Designing a minibinder for the molybdopterin synthase sulfur carrier subunit of Planctomycetota

Target sequence: MPSTLLFFARARDLAGTDRARLEGPPPATVGELRRVLLDRYPALAPIAPHLLIAVNQAYAQDPDSIPDGAEIAVFPPVSGG

Starting binder: MEEEEEEEEERIIIRELLHEALEEIKELLEEAEEDEELAEELEELERKVENALAGHEEVTMRDVIRYFKIYDELREAAEEQ

The structures and binding effects described here, however plausible, are computed rather than measured.

1. Relative to the baseline (the best design so far, initially the starting binder), is the E9R/L17K mutant predicted to bind more tightly or more loosely? Result: Far more loosely. Leu17 on the binder's first helix lies against the target's Leu52, Phe75 and Val78. Lysine gives up Val78 and hydrogen-bonds to the backbone of target Pro76 and Pro77, probably poor compensation for placing a charge in a greasy patch. Arg9 loses glutamate's hydrogen bond to target Gln61, and binder Met61 loses some packing.

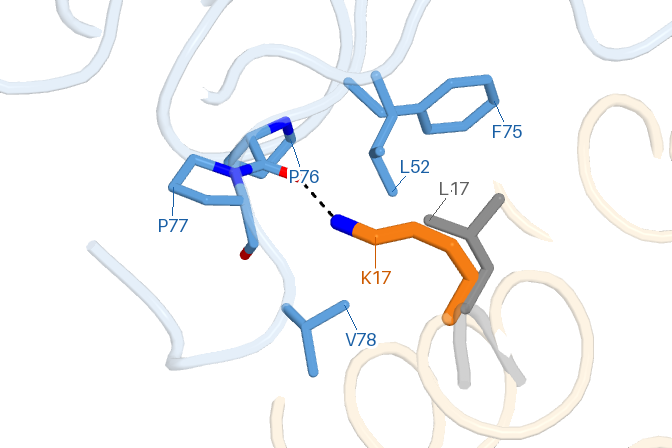
L17K beside target Leu52, Phe75, Pro76, Pro77 and Val78, with the old side chain gray, the new one orange and target residues blue. Throughout, dashed lines are the polar contacts of just the one model drawn; the description keeps to bonds found in a majority of the models.

2. How would predicted binding shift if the binder took on E10L/E23L/K69M? Result: It would weaken greatly. Leu10 still touches the target's Tyr59 but cannot make glutamate's hydrogen bond to its backbone. Met69 keeps lysine's contact with target Phe8, and position 23 has no lasting contact either way. The lost bond may contribute, though the edits cannot be separated.

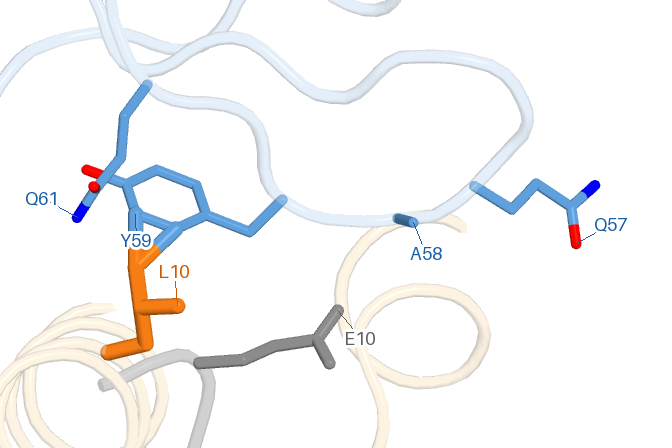
E10L with target Gln57, Ala58, Tyr59 and Gln61.

3. Does I65V/R75L clear the bar of matching the baseline's predicted binding? Result: Yes, and surpasses it. On the third helix, Val65 keeps the target's Gln57 and Phe75 while releasing Ala73, and binder Arg62 gains a backbone-to-backbone hydrogen bond with Gln57. Perhaps the smaller side chain lets the helix settle closer. Leu75 gives up a salt bridge to target Asp13 and only grazes target Arg12. Both edits enter the baseline.

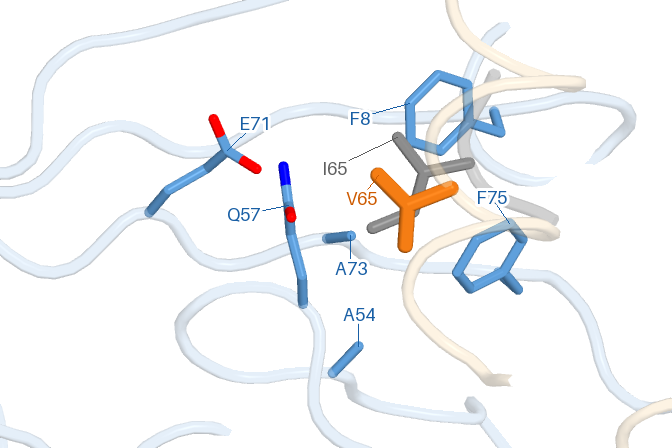
I65V with target Phe8, Ala54, Gln57, Glu71, Ala73 and Phe75.

4. Is E9D/V64G/F68L a predicted gain or loss for binding? Result: Seemingly a heavy loss. The mutant cannot be placed reliably on the target, so its contacts are unknown. In the baseline, Val64 and Phe68 both meet the target's Phe75, Phe68 also meets Phe8, and Glu9 hydrogen-bonds to target Gln61. Shrinking all three plausibly removes too much support, and glycine may also loosen the helix.

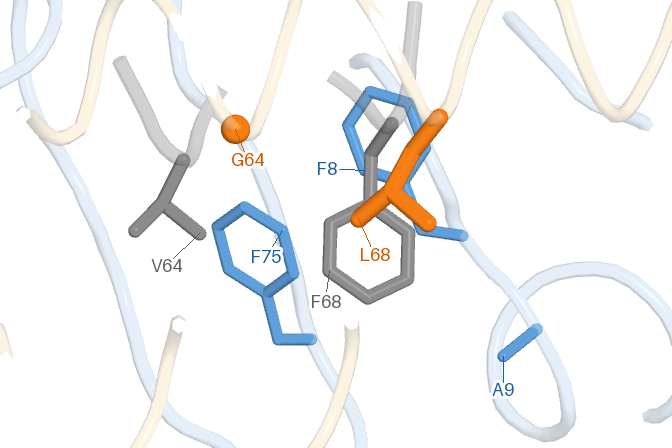
F68L and V64G with target Phe8, Ala9 and Phe75.

5. Is any binding benefit expected from E16S/D72W? Result: None; the pair is a liability. Ser16 retains glutamate's contact with the target's Val78. Trp72 lies against target Phe8 and Asp18 but forfeits aspartate's salt bridge to target Arg12, suggesting that bulk is a poor substitute for a polar partner there.

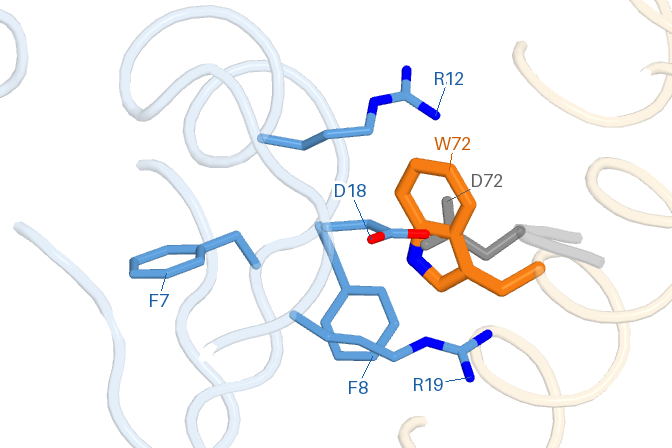
D72W with target Phe7, Phe8, Arg12, Asp18 and Arg19.

6. Is E24K/V64M modelled as a tighter or looser binder than the baseline? Result: Much looser. Val64 sits against the target's Phe75, which the longer, more flexible methionine only brushes. Lys24 loses glutamate's faint contact with target Ala9. A poorer fit at Phe75 is a plausible cause, but the charge reversal may matter too.

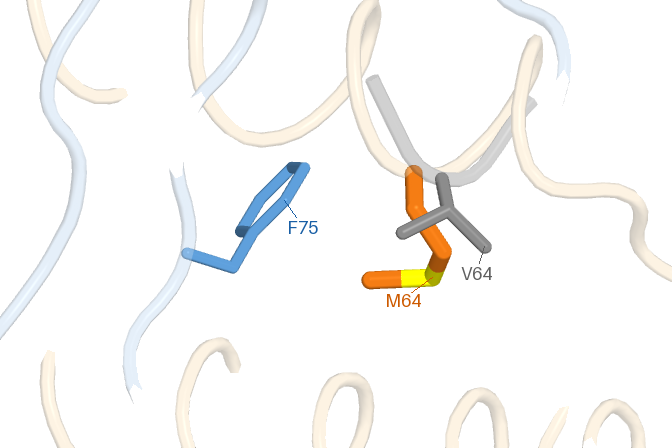
V64M with target Phe75.

7. How would E16G/E76R shift predicted binding? Result: It would probably strengthen. Glu76 sits close to the target's Asp18, a like charge; arginine turns that pairing into a salt bridge, although it lies near target Arg19. Gly16 only skims target Val78 and Ser79, while binder Glu24 now rests against target Ala9. The charge match is an appealing explanation, but neither edit is tested alone. Both are carried forward.

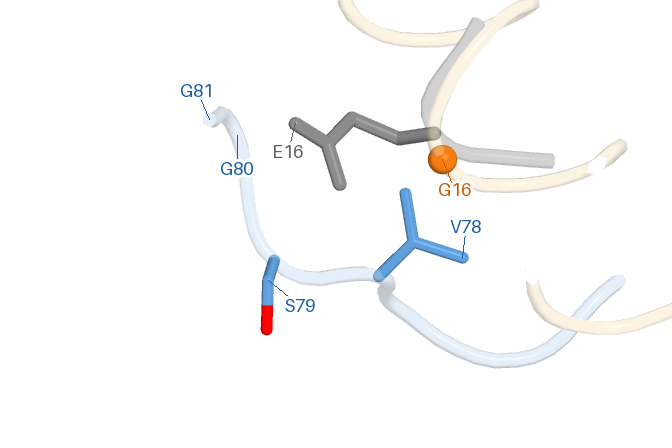
E16G with target Val78, Ser79, Gly80 and Gly81.

8. Does G16D/E24D at least equal the baseline in predicted affinity? Result: No, it falls short. Asp16 makes fuller contact with the target's Val78 than glycine does, but brings a charge to a nonpolar side chain. Glu24 touches target Ala9 and forms a salt bridge with target Arg12. Aspartate, one carbon shorter, loses the bridge and most of the contact, so reach probably matters.

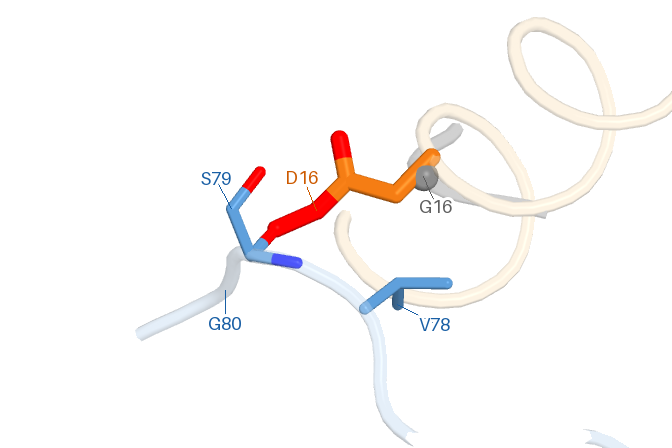
G16D with target Val78, Ser79 and Gly80.

9. Do the predictions make I13L/F68L a gain or a loss? Result: A loss. Leu13 keeps isoleucine's contacts with the target's Leu52 and Tyr59 and adds Val78. Leu68 still meets target Phe8 and Phe75, but binder Val65 loses Phe75. Leucine may fill the space by these rings less well than a flat phenylalanine does.

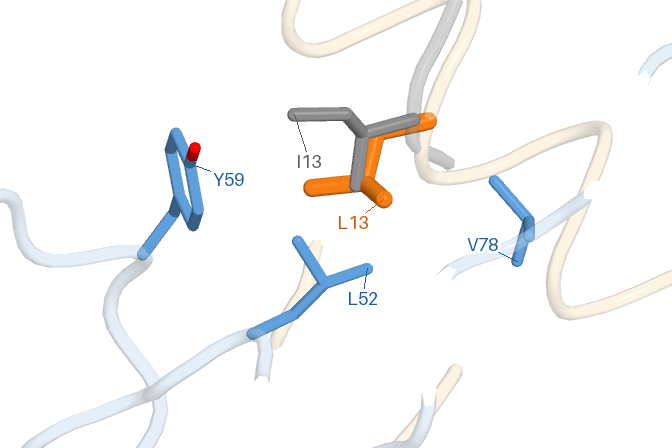
I13L with target Leu52, Tyr59 and Val78.

10. Is there a predicted benefit from L17Q/E20Q? Result: None, and the cost is large. Of Leu17's target partners, Gln17 keeps Leu52 but loses Phe75 and Val78. Position 20 moves from target Ala9 to Val78. Binder Arg62 also loses a hydrogen bond to target Gln57, and Lys69 leaves target Phe8. As with lysine, a polar residue at 17 seems ill suited to this hydrophobic patch.

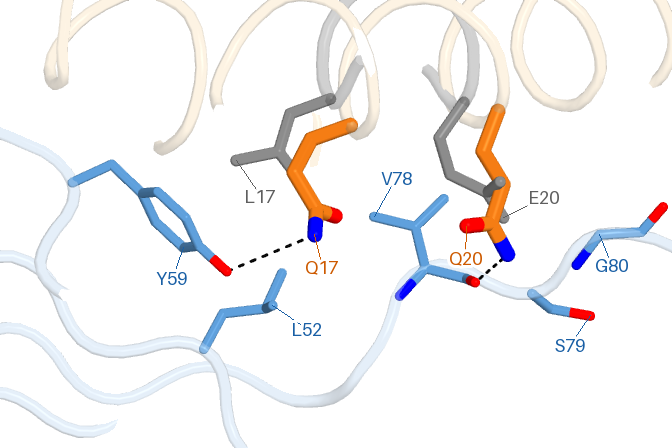
L17Q and E20Q with target Leu52, Tyr59, Val78, Ser79 and Gly80, the old binder laid onto the new pose.

11. Should E9D/K69A/Y71Q bind more tightly or more loosely than the baseline? Result: Far more loosely, by prediction. Lys69 lays its chain against the target's Phe8 and pairs its charge with target Glu71. Alanine scarcely reaches the ring and cannot form the bridge, which probably contributes. Asp9 and Gln71 lose light contacts with target Gln61 and Arg12 respectively, and binder Arg62 loses a hydrogen bond to target Gln57.

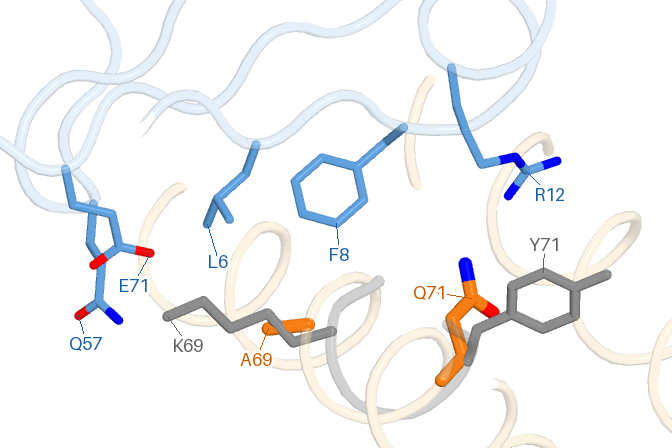
K69A and Y71Q with target Leu6, Phe8, Arg12, Gln57 and Glu71.

12. What would E20R/K69R do to predicted binding? Result: It would likely weaken. Arg69 preserves lysine's contact with the target's Phe8 and its bridge to Glu71, and adds Leu6. Binder Glu9 gains a hydrogen bond to target Gln61. Arg20, however, loses glutamate's contact with target Ala9 and finds no replacement, which may outweigh those additions.

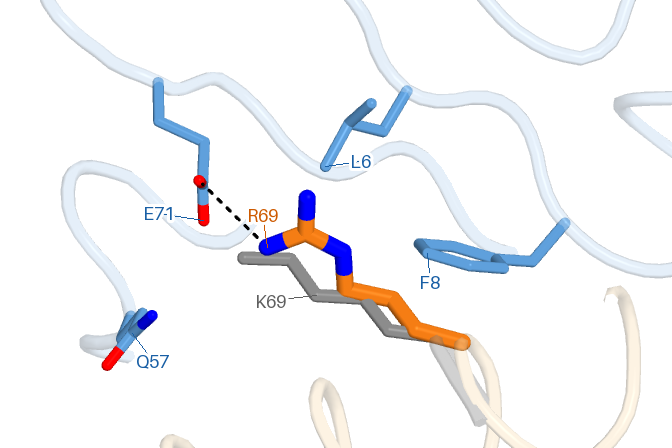
K69R with target Leu6, Phe8, Gln57 and Glu71.

13. Is I13M/K69R expected to be at least as good a binder as the baseline? Result: No, it falls below it. Met13 touches the target's Leu52 and Tyr59 just as isoleucine does. This time Arg69 keeps target Phe8 but lacks the salt bridge to Glu71. Arginine thus seems a less dependable partner than lysine, though both mutants containing it carry another edit.

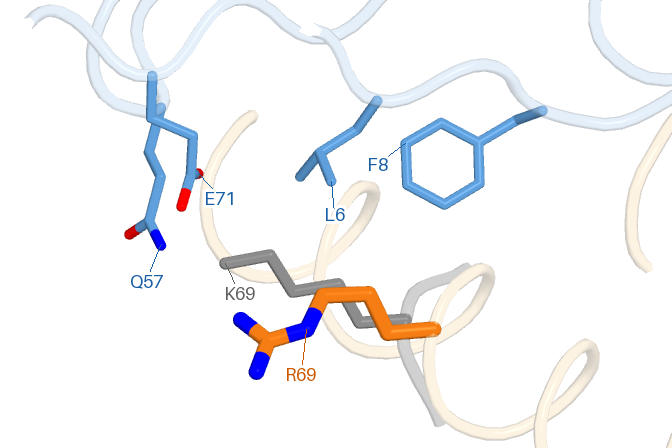
K69R with target Leu6, Phe8, Gln57 and Glu71.

14. Does E6F/E20I look like a gain or a loss in computed binding? Result: A gain. Glu6 has no lasting contact, whereas phenylalanine rests on the target's Tyr59 and Gln61. Ile20 exchanges glutamate's contact with target Ala9 for a nonpolar one with Val78. Binder Glu9 now lies against Tyr59 and hydrogen-bonds to it and Gln61. Extending the first helix's hydrophobic face in both directions plausibly helps. Both edits join the baseline.

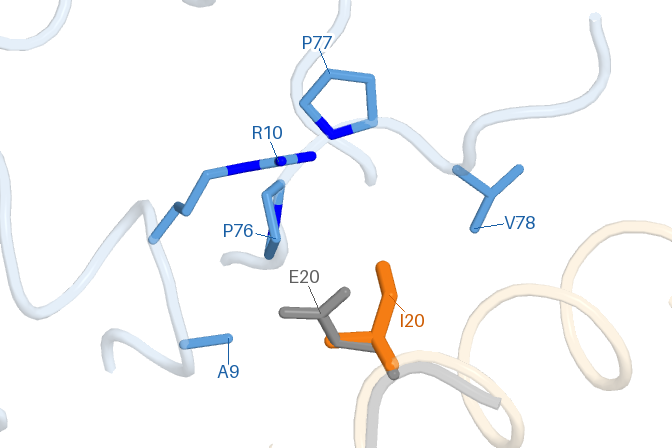
E20I with target Ala9, Arg10, Pro76, Pro77 and Val78.

15. Any predicted benefit from I12R/R62K? Result: No benefit, no evident harm. Binder position 12 stays clear of the target. Lys62 loses one of arginine's hydrogen bonds to target Gln57 but keeps the packing and the backbone-to-backbone bond, so the lost bond appears dispensable. The baseline is unchanged.

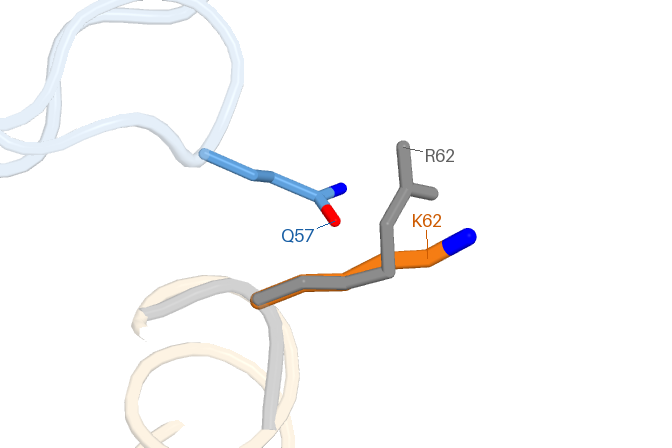
R62K with target Gln57.

16. Next to the baseline, is E24F/F68I a tighter or looser binder in the modelling? Result: Much looser. Phe24 keeps the target's Ala9 but cannot replace glutamate's salt bridge to Arg12. Ile68 still touches target Phe8 and Phe75, and binder Ala21 gains Phe8. However, Lys69 leaves Phe8, and Glu9 loses its packing against target Tyr59 and its bond to Gln61. These scattered changes suggest a shifted fit.

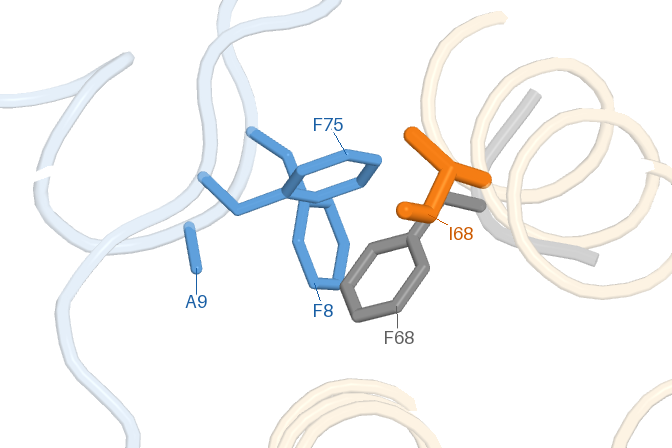
F68I with target Phe8, Ala9 and Phe75.

17. How would predicted binding respond to I20A/F68I? Result: It would weaken sharply. No trustworthy bound arrangement emerges, leaving only the old contacts to reason from. Ile20 covers the target's Val78, and Phe68 spans its Phe8 and Phe75. Trimming both probably strips hydrophobic support from both binding helices at once.

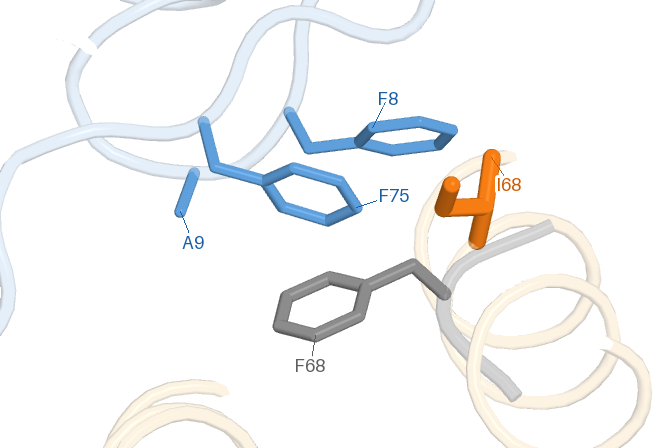
F68I with target Phe8, Ala9 and Phe75, the mutant laid onto the earlier design's pose.

18. Does E9R/L17I/F68Y meet the baseline's standard of predicted binding? Result: No, it falls far short. Arg9 loses glutamate's hydrogen bonds to the target's Tyr59 and Gln61. Ile17 keeps target Leu52 and Phe75 but misses Val78, hinting that shape matters as well as hydrophobicity. Tyr68 retains phenylalanine's contacts and adds target Ala9, while binder Lys69 loses target Phe8. No single edit can be blamed.

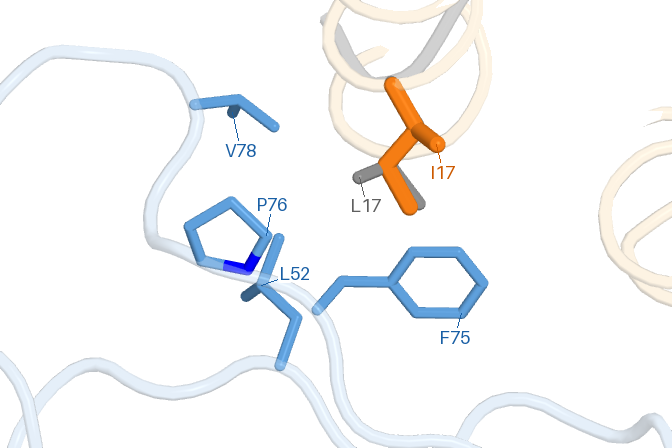
L17I with target Leu52, Phe75, Pro76 and Val78.

19. Is I12R/R15H/D72N a gain or a loss for predicted binding? Result: Seemingly a gain. Binder positions 12 and 15 have no lasting target contact before or after. Asp72 bridges to the target's Arg12 but sits near the like charge of Asp18. Neutral asparagine removes that repulsion, hydrogen-bonds to Arg12 and the backbone of target Phe7, and keeps Phe8. Binder Lys69 and Leu75 also settle against target Leu6 and Arg12 respectively. Asn72 is the likeliest contributor, though it is not isolated. All three edits are kept.

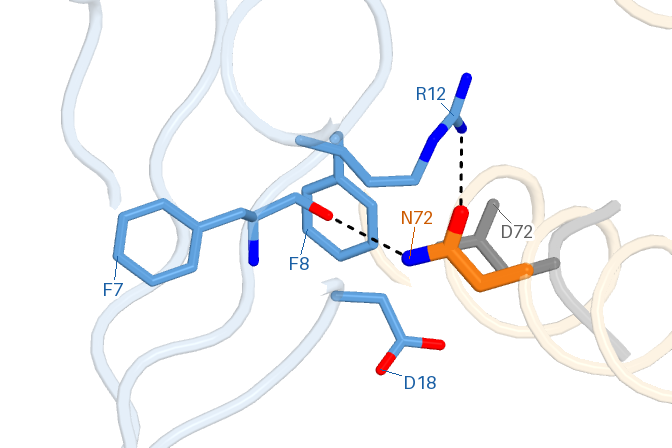
D72N with target Phe7, Phe8, Arg12 and Asp18.

The best design overall carries E6F/I12R/R15H/E16G/E20I/I65V/D72N/R75L/E76R. It is predicted to bind far better than the starting binder, with a confidently modelled interface.

Final binder: MEEEEFEEEERRIIHGLLHIALEEIKELLEEAEEDEELAEELEELERKVENALAGHEEVTMRDVVRYFKIYNELLRAAEEQ

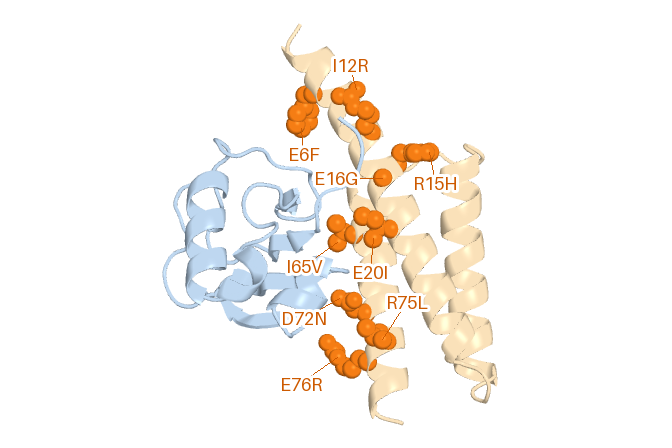
The whole final complex, with the target pale blue, the binder pale orange and side chains that differ from the start as orange spheres.

The predictions favor a well-fitted hydrophobic core, although every edit was judged in company with others. On the first helix, binder Phe6, Ile13, Leu17 and Ile20 together cover the target's Tyr59, Leu52, Phe75 and Val78. On the third, Met61, Val64, Val65 and Phe68 surround target Phe75, with Phe68 also meeting Phe8. Small branched side chains suit 64 and 65, and every mutant replacing Leu17 or Phe68 fares worse.

Around that core, the predictions favor polar residues of matching reach and charge: binder Glu9 and Glu10 by target Tyr59, Glu24 and Asn72 by Arg12, Lys69 by Glu71, and Arg76 by Asp18. Arginine or lysine serves at 62, where a bond to target Gln57 comes from the backbone. They argue against polar residues at 17, smaller side chains at 68, shortening or reversing the acids at 9 and 24, and trading a salt bridge to target Arg12 for aromatic bulk.